Editing a nanobody against a C-type lysozyme inhibitor domain-containing protein

Target, from Pseudomonadota: MKKLALAAALLALAACASPTTPGGPRADWRCDGGAAFSMRLTSEGNAEVFAAGQIYHLPGVQAGSGTRYTNGSVEYWEHGDEAMLNGARGGPYTNCRRG

Starting nanobody (VHH): QVQLVESGGGLVQPRGSLRLSCAASGFVDSIVFMSWYRQAPGKEREMVSTIRTDDGSTNYSDSVKGRFTISRDNAKNTVYLHMNSLKPEDTAVYYCNAQTFKSSPWGQGTQVTVSS

Predicted structure:
């Protein structure tokens, strides 16, 4: 009787696992002119960028160098210790450093 | 150390066409994006269109998609904004912007006026 209750509890814990989590660790970028944005990767491998009160979902694309994400109107590009964000509200975001 | 000069603005009738030019000089190899922004009186400056210099990928705001085309002449380091089907709400100062990782210089702006 108690062993059946334990088995049910374990199944309930497994059933409560989130199927996806939007985002890994948040990266903060501080840019010239007091501009700033943040981003994180979603479980699908997209970049979720928050800038000037707007959220942008940016699919990954091939890049010759660095890591590039764009939805056709907004682009986030990370290259070594630098980043830029083009097309988002509050931009342009230039000379960005990790914060 | 990138300089931008816009030209081609003017007065145009509704449903008319206009071509803006932005010539870049200086350290042009550092430019990642060349973009057009616009600012109407009393409004925020907004992105109109952008082109990525290495592969020619283009982006447009929803308000101009299908009517405006950005293109680049790599040999002249010049971008163009071909504006078709112009509307009075397209009236604004249009600014060229070059974005590098380190800086984001602006041109002086060129006025586009679409008369009603």
């Amino acid at each position: 009787m108690k062993k059946l209750a334990l088995a049910a509890a374990l199944l309930a814990l497994a059933a409560c696992a989130s199927p996806t989590t939007p985002g890994g660790p948040r990266a903060d970028w501080r840019c010239d002119g007091g501009a700033a944005f943040s981003m994180r990767l979603t479980s699908e491998g997209n970049a979720e960028v928050f800038a000037a009160g707007q959220i942008y979902h940016l699919p990954g694309v091939q890049a010759g160098s660095g890591t590039r994400y764009t939805n056709g109107s907004v682009e986030y590009w990370e290259h070594g210790d630098e980043a830029m964000l083009n097309g988002a509200r509050g931009g342009p975001y230039t000379n960005c450093r990790r914060g | 150390q990138v300089q931008l000069v816009e030209s081609g603005g003017g007065l145009v009738q509704p449903r008319g066409s206009l071509r803006l030019s932005c010539a870049a000089s200086g350290f042009v190899d550092s430019i990642v994006f060349m973009s057009w922004y616009r600012q109407a009186p009393g409004k925020e400056r907004e992105m109109v269109s952008t082109i990525r210099t290495d592969d020619g990928s283009t982006n447009y705001s929803d308000s101009v998609k299908g009517r405006f085309t950005i293109s680049r002449d790599n040999a002249k380091n010049t971008v163009y904004l071909h504006m078709n089907s112009l509307k009075p709400e397209d009236t604004a100062v249009y600014y060229c912007n070059a974005q590098t990782f380190k800086s984001s210089p602006w041109g002086q702006g060129t006025q586009v006026t679409v008369s009603s």

The site spans target strands carrying R68, E75, W77, H79, E82, M84 and N86, with loops at G72–S73 and P92–N95. It offers a hydrophobic patch around W77 and M84 amid polar and charged residues. The nanobody engages it through all three CDRs and part of the framework. Numbering runs sequentially along each chain rather than by an antibody scheme. All structures and binding outcomes here come from computation, not measurement.

Round 1 edits the starting nanobody, the first incumbent: F to W at position 33 and S to G at 35 in CDR1, plus R to K at 52 in CDR2. Predicted affinity falls sharply. In the incumbent, F33 rests on target E75, M84 and N86, S35 grazes N86, and R52 forms a salt bridge with E75. The variant has no reliable pose, and the edits' effects cannot be separated.

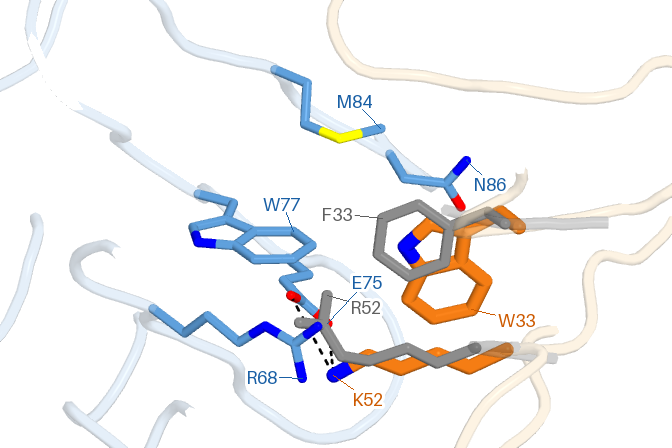
R to K at 52 and F to W at 33, old side chains gray and new orange, with target R68, E75, W77, M84 and N86 in blue. Dashes in these pictures mark polar contacts in a single prediction; only those that persist from model to model count as bonds in the text.

Round 2 tries V to A at position 32 in CDR1. Predicted binding is essentially unchanged. Alanine still reaches target W77 and M84, and a backbone hydrogen bond appears between binder T100 and target T94. Valine's extra bulk seems dispensable, but the edit is not kept.

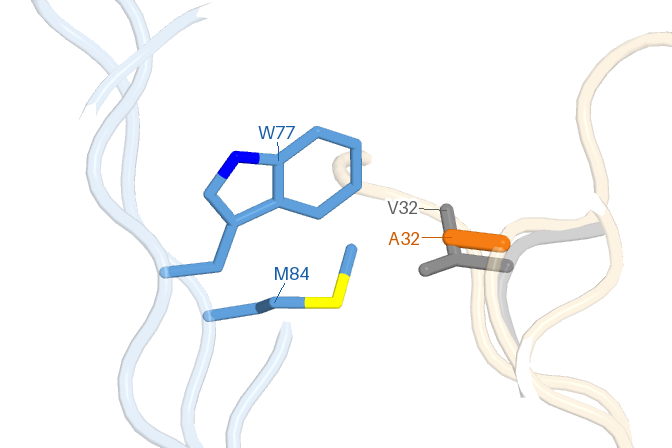
V to A at 32, beside target W77 and M84.

Round 3 combines S to T at position 57 and N to D at 59 in CDR2 with F to Y at 101 in CDR3. The variant is far inferior by the score and cannot be placed with confidence. Before editing, S57 skims target R68, N59 hydrogen-bonds to the backbone of target S73, and F101 nestles among target W77, H79, E82, A83 and M84. A hydroxyl may fit poorly there, though no edit is isolated.

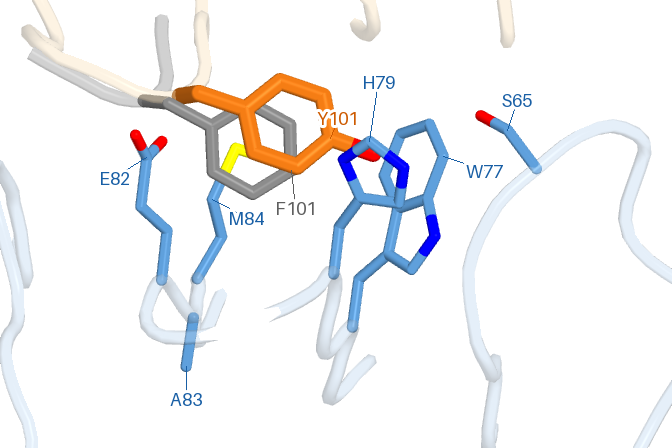
F to Y at 101, with target S65, W77, H79, E82, A83 and M84.

Round 4 makes one edit, F to D at position 33, and predicted binding is greatly reduced. No dependable pose emerges. Aspartate removes the ring that covers target M84 and N86 and would bring negative charge near target E75, both plausible costs.

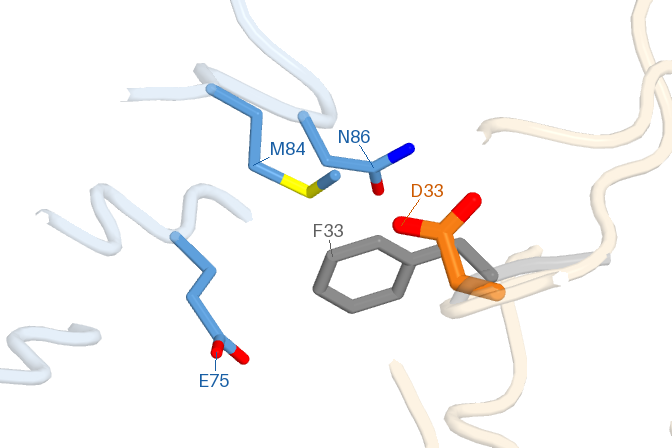
F to D at 33, laid onto the earlier design's pose, with target E75, M84 and N86.

In round 5, S to D at position 103 in CDR3 gives lower predicted affinity. Either residue only brushes target T94, so the contacts do not explain the loss.

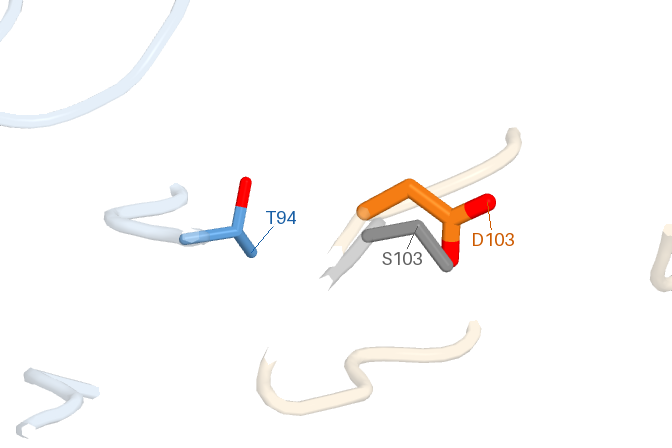
S to D at 103, near target T94.

Round 6 tests S to N at position 104 in CDR3. Predicted affinity is much lower. Serine lies against target P92 and T94, and the larger amide may crowd that loop, although the variant's pose is too uncertain to tell.

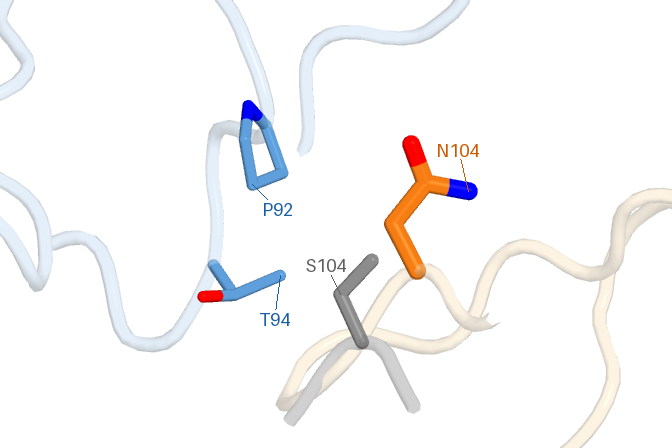
S to N at 104, with target P92 and T94.

Round 7 changes Q to E at position 99, T to G at 100 and F to L at 101, all in CDR3. Predicted affinity falls steeply, and no trustworthy pose remains. The incumbent's Q99 hydrogen-bonds to target N86 and the backbone of L85 and Y93, while its T100 makes little contact. Glutamate lacks the amide's donor group, glycine adds flexibility, and leucine offers target W77 no aromatic ring. Any of these could contribute.

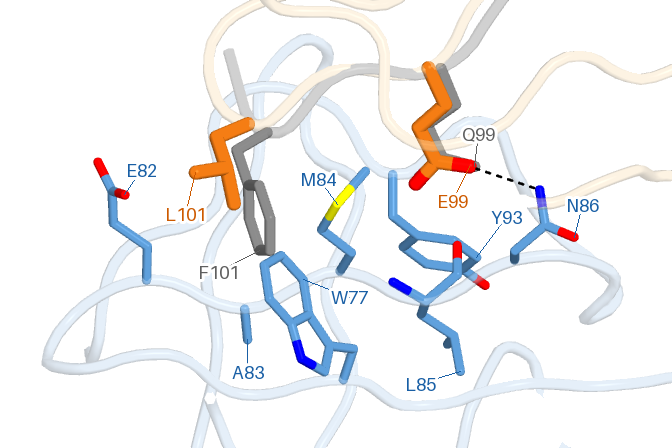
F to L at 101 and Q to E at 99, with target W77, E82, A83, M84, L85, N86 and Y93.

Round 8 tries S to G at position 104, leaving predicted binding about the same. Glycine gives up serine's contact with target P92 and only grazes T94. Set beside the asparagine result, this suggests that smallness matters more here than packing. The incumbent keeps serine.

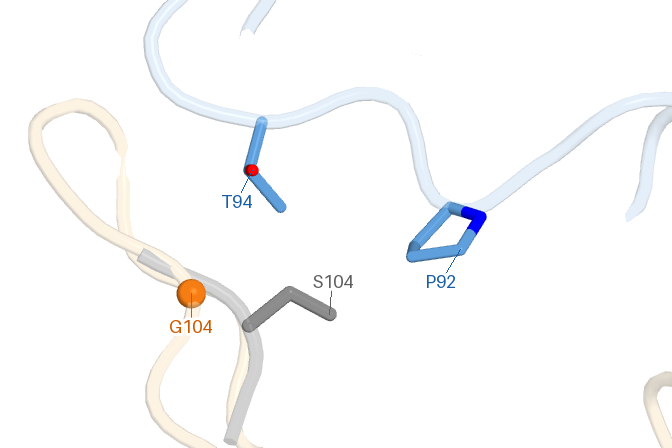
S to G at 104, with target P92 and T94.

Round 9 edits K to Y at position 102 in CDR3. Predicted binding is strongly reduced. Lysine forms a salt bridge with target E82 that neutral tyrosine cannot replace. That loss is a likely cause, but the variant has no reliable pose to inspect.

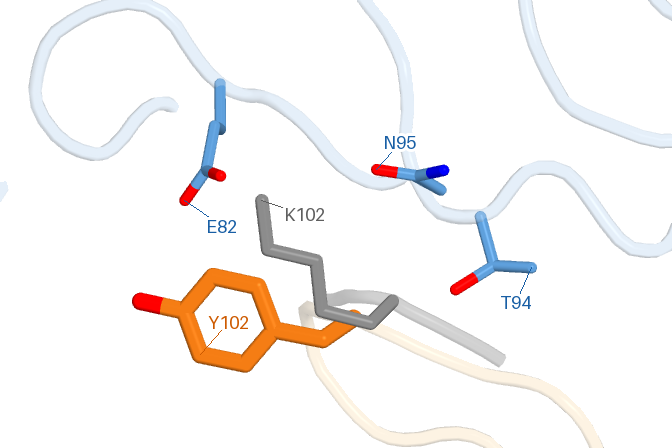
K to Y at 102, with target E82, T94 and N95.

With S to Q at position 35 in round 10, predicted affinity stays roughly level. The longer side chain turns a marginal contact with target N86 into a hydrogen bond, while binder Q99 loses its bonds to N86 and the L85 backbone. Gain and loss appear to cancel, and the starting design remains the incumbent.

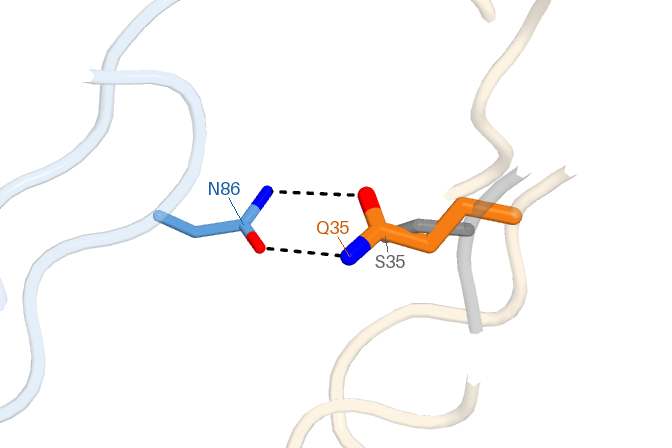
S to Q at 35, beside target N86.

Round 11, R to N at position 52, is inferior by the score. Arginine lies against target W77 and R68 and pairs with E75. The new pose is uncertain, but short, neutral asparagine cannot keep the salt bridge, which presumably outweighs any relief of repulsion from R68.

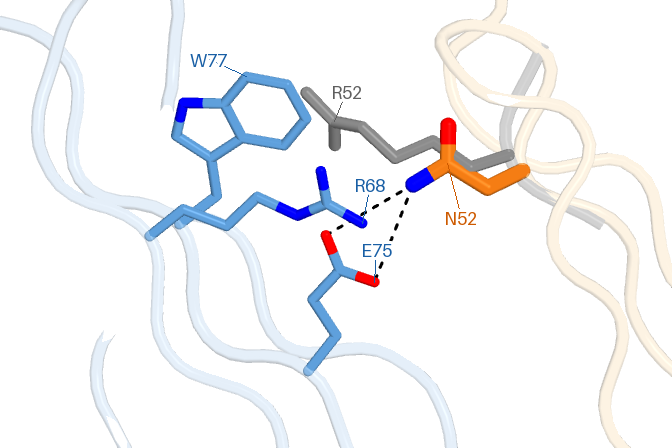
R to N at 52, with target R68, E75 and W77.

Round 12 tests Q to M at position 99. Predicted affinity rises. Methionine gives up glutamine's hydrogen bonds and instead lies along target M84, N86 and P92, while binder T100 and F101 gain backbone hydrogen bonds to target T94. A flexible nonpolar chain seems to suit the methionine and proline surfaces, and may let CDR3 settle against the target loop. This variant becomes the incumbent.

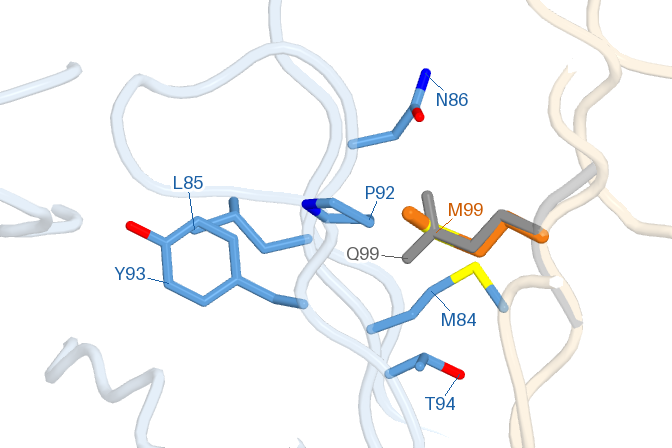
Q to M at 99, with target M84, L85, N86, P92, Y93 and T94.

Round 13 combines V to K at position 32, N to S at 59 and S to G at 103. Predicted binding is greatly improved, and all three edits join M99 in the incumbent. K32 keeps valine's contacts with target W77 and M84, probably through its hydrocarbon stem. S59 touches target S73 but no longer G72, and G103 retains a backbone hydrogen bond to target T94. Elsewhere, binder R52 stops packing against target R68 and W77, and binder F101 loses its bond to T94. These contacts do not account for the gain, and no single edit can be credited.

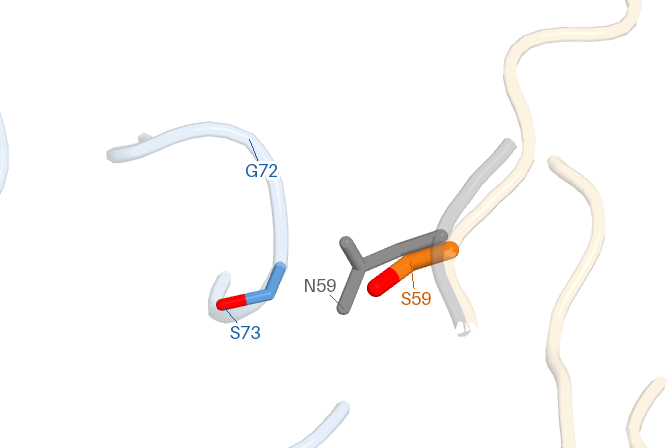
N to S at 59, with target G72 and S73.

Round 14 changes T to D at position 50 and D to T at 54 in CDR2, along with S to R at 104. The result is far inferior by the score, with no credible pose. In the incumbent, T50 hydrogen-bonds to target N86, D54 forms a salt bridge with target R68, and S104 sits against target P92 and T94. Disrupted polar pairing and arginine's bulk are both possible causes.

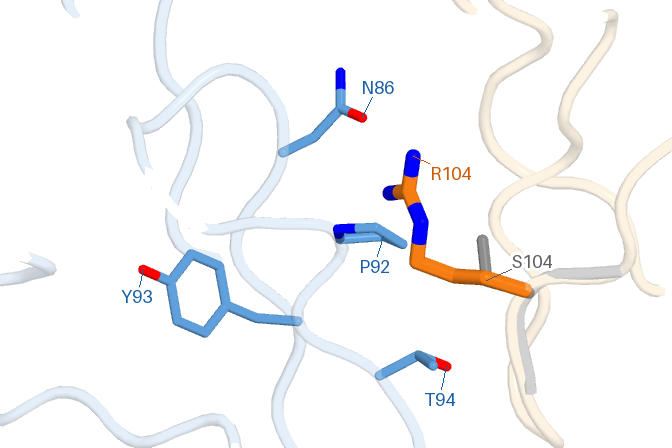
S to R at 104, laid onto the earlier design's pose, with target N86, P92, Y93 and T94.

Round 15 tries F to Y at position 33, and predicted affinity is lower. Tyrosine preserves the packing against target E75, M84 and N86 and adds a hydrogen bond to E75. The contacts alone do not explain the drop; perhaps stripping water from these polar groups costs more than the bond returns.

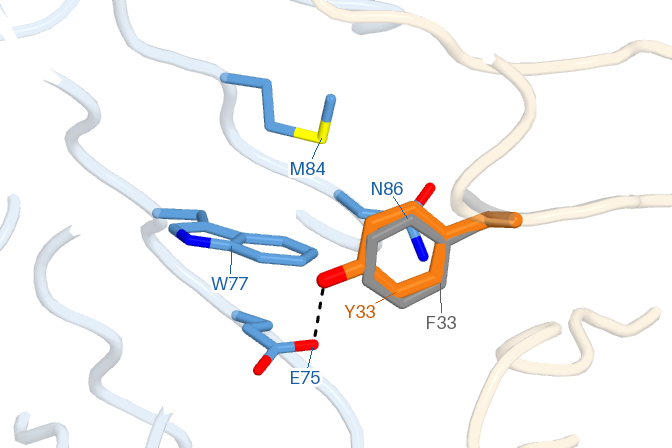
F to Y at 33, with target E75, W77, M84 and N86.

Round 16 edits T to V at position 50. Predicted binding is much reduced. Valine has nearly threonine's shape but no hydroxyl, and the hydrogen bond to target N86 gives way to a glancing contact. That bond therefore looks important, and the incumbent stands.

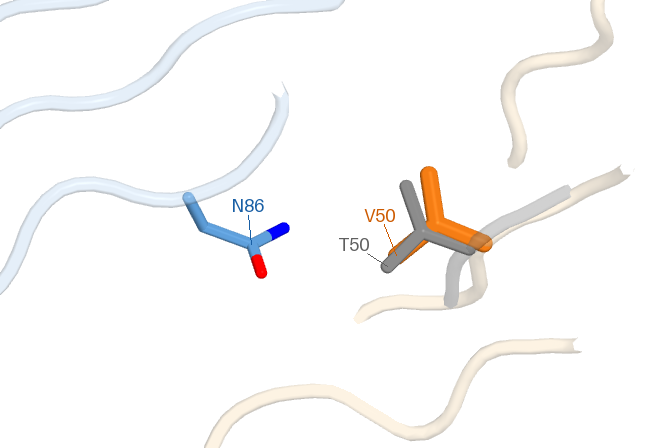
T to V at 50, beside target N86.

The best design overall comes from round 13 and differs from the start by K32, S59, M99 and G103. Its predicted affinity is far higher than the starting nanobody's, and its interface is modelled with confidence.

Final nanobody: QVQLVESGGGLVQPRGSLRLSCAASGFVDSIKFMSWYRQAPGKEREMVSTIRTDDGSTSYSDSVKGRFTISRDNAKNTVYLHMNSLKPEDTAVYYCNAMTFKGSPWGQGTQVTVSS

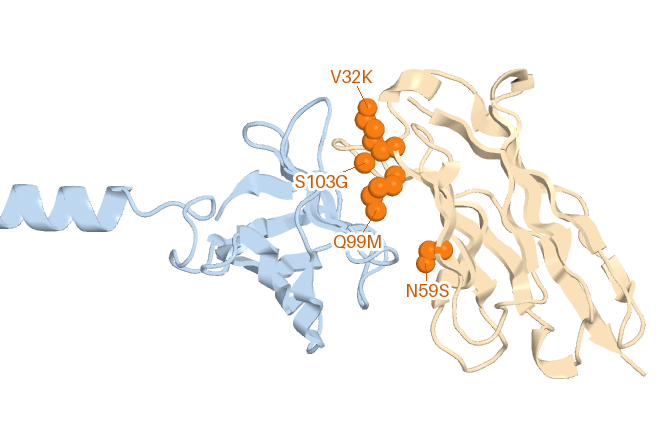
The whole final complex, target pale blue and binder pale orange, with side chains that differ from the start as orange spheres.

The predictions favor a binder that surrounds target M84 with nonpolar side chains: phenylalanine at 33, methionine at 99 and probably phenylalanine at 101, which is only ever edited alongside other positions. Around this core they favor matched polar partners: a threonine hydroxyl at 50 for target N86, arginine at 52 for target E75 and lysine at 102 for target E82. Binder D54 also pairs with target R68, and CDR3 makes backbone hydrogen bonds to target T94 and N95. K32, S59 and G103 are favored as a set, and position 104 appears to need a small residue, serine or glycine.

The predictions argue against aspartate or tyrosine at 33, aspartate at 103, larger side chains at 104, and removing the hydroxyl at 50 or the positive charge at 52 or 102. An added hydrogen bond is not enough to justify an edit here, since those offered by Q35 and Y33 bring no predicted gain.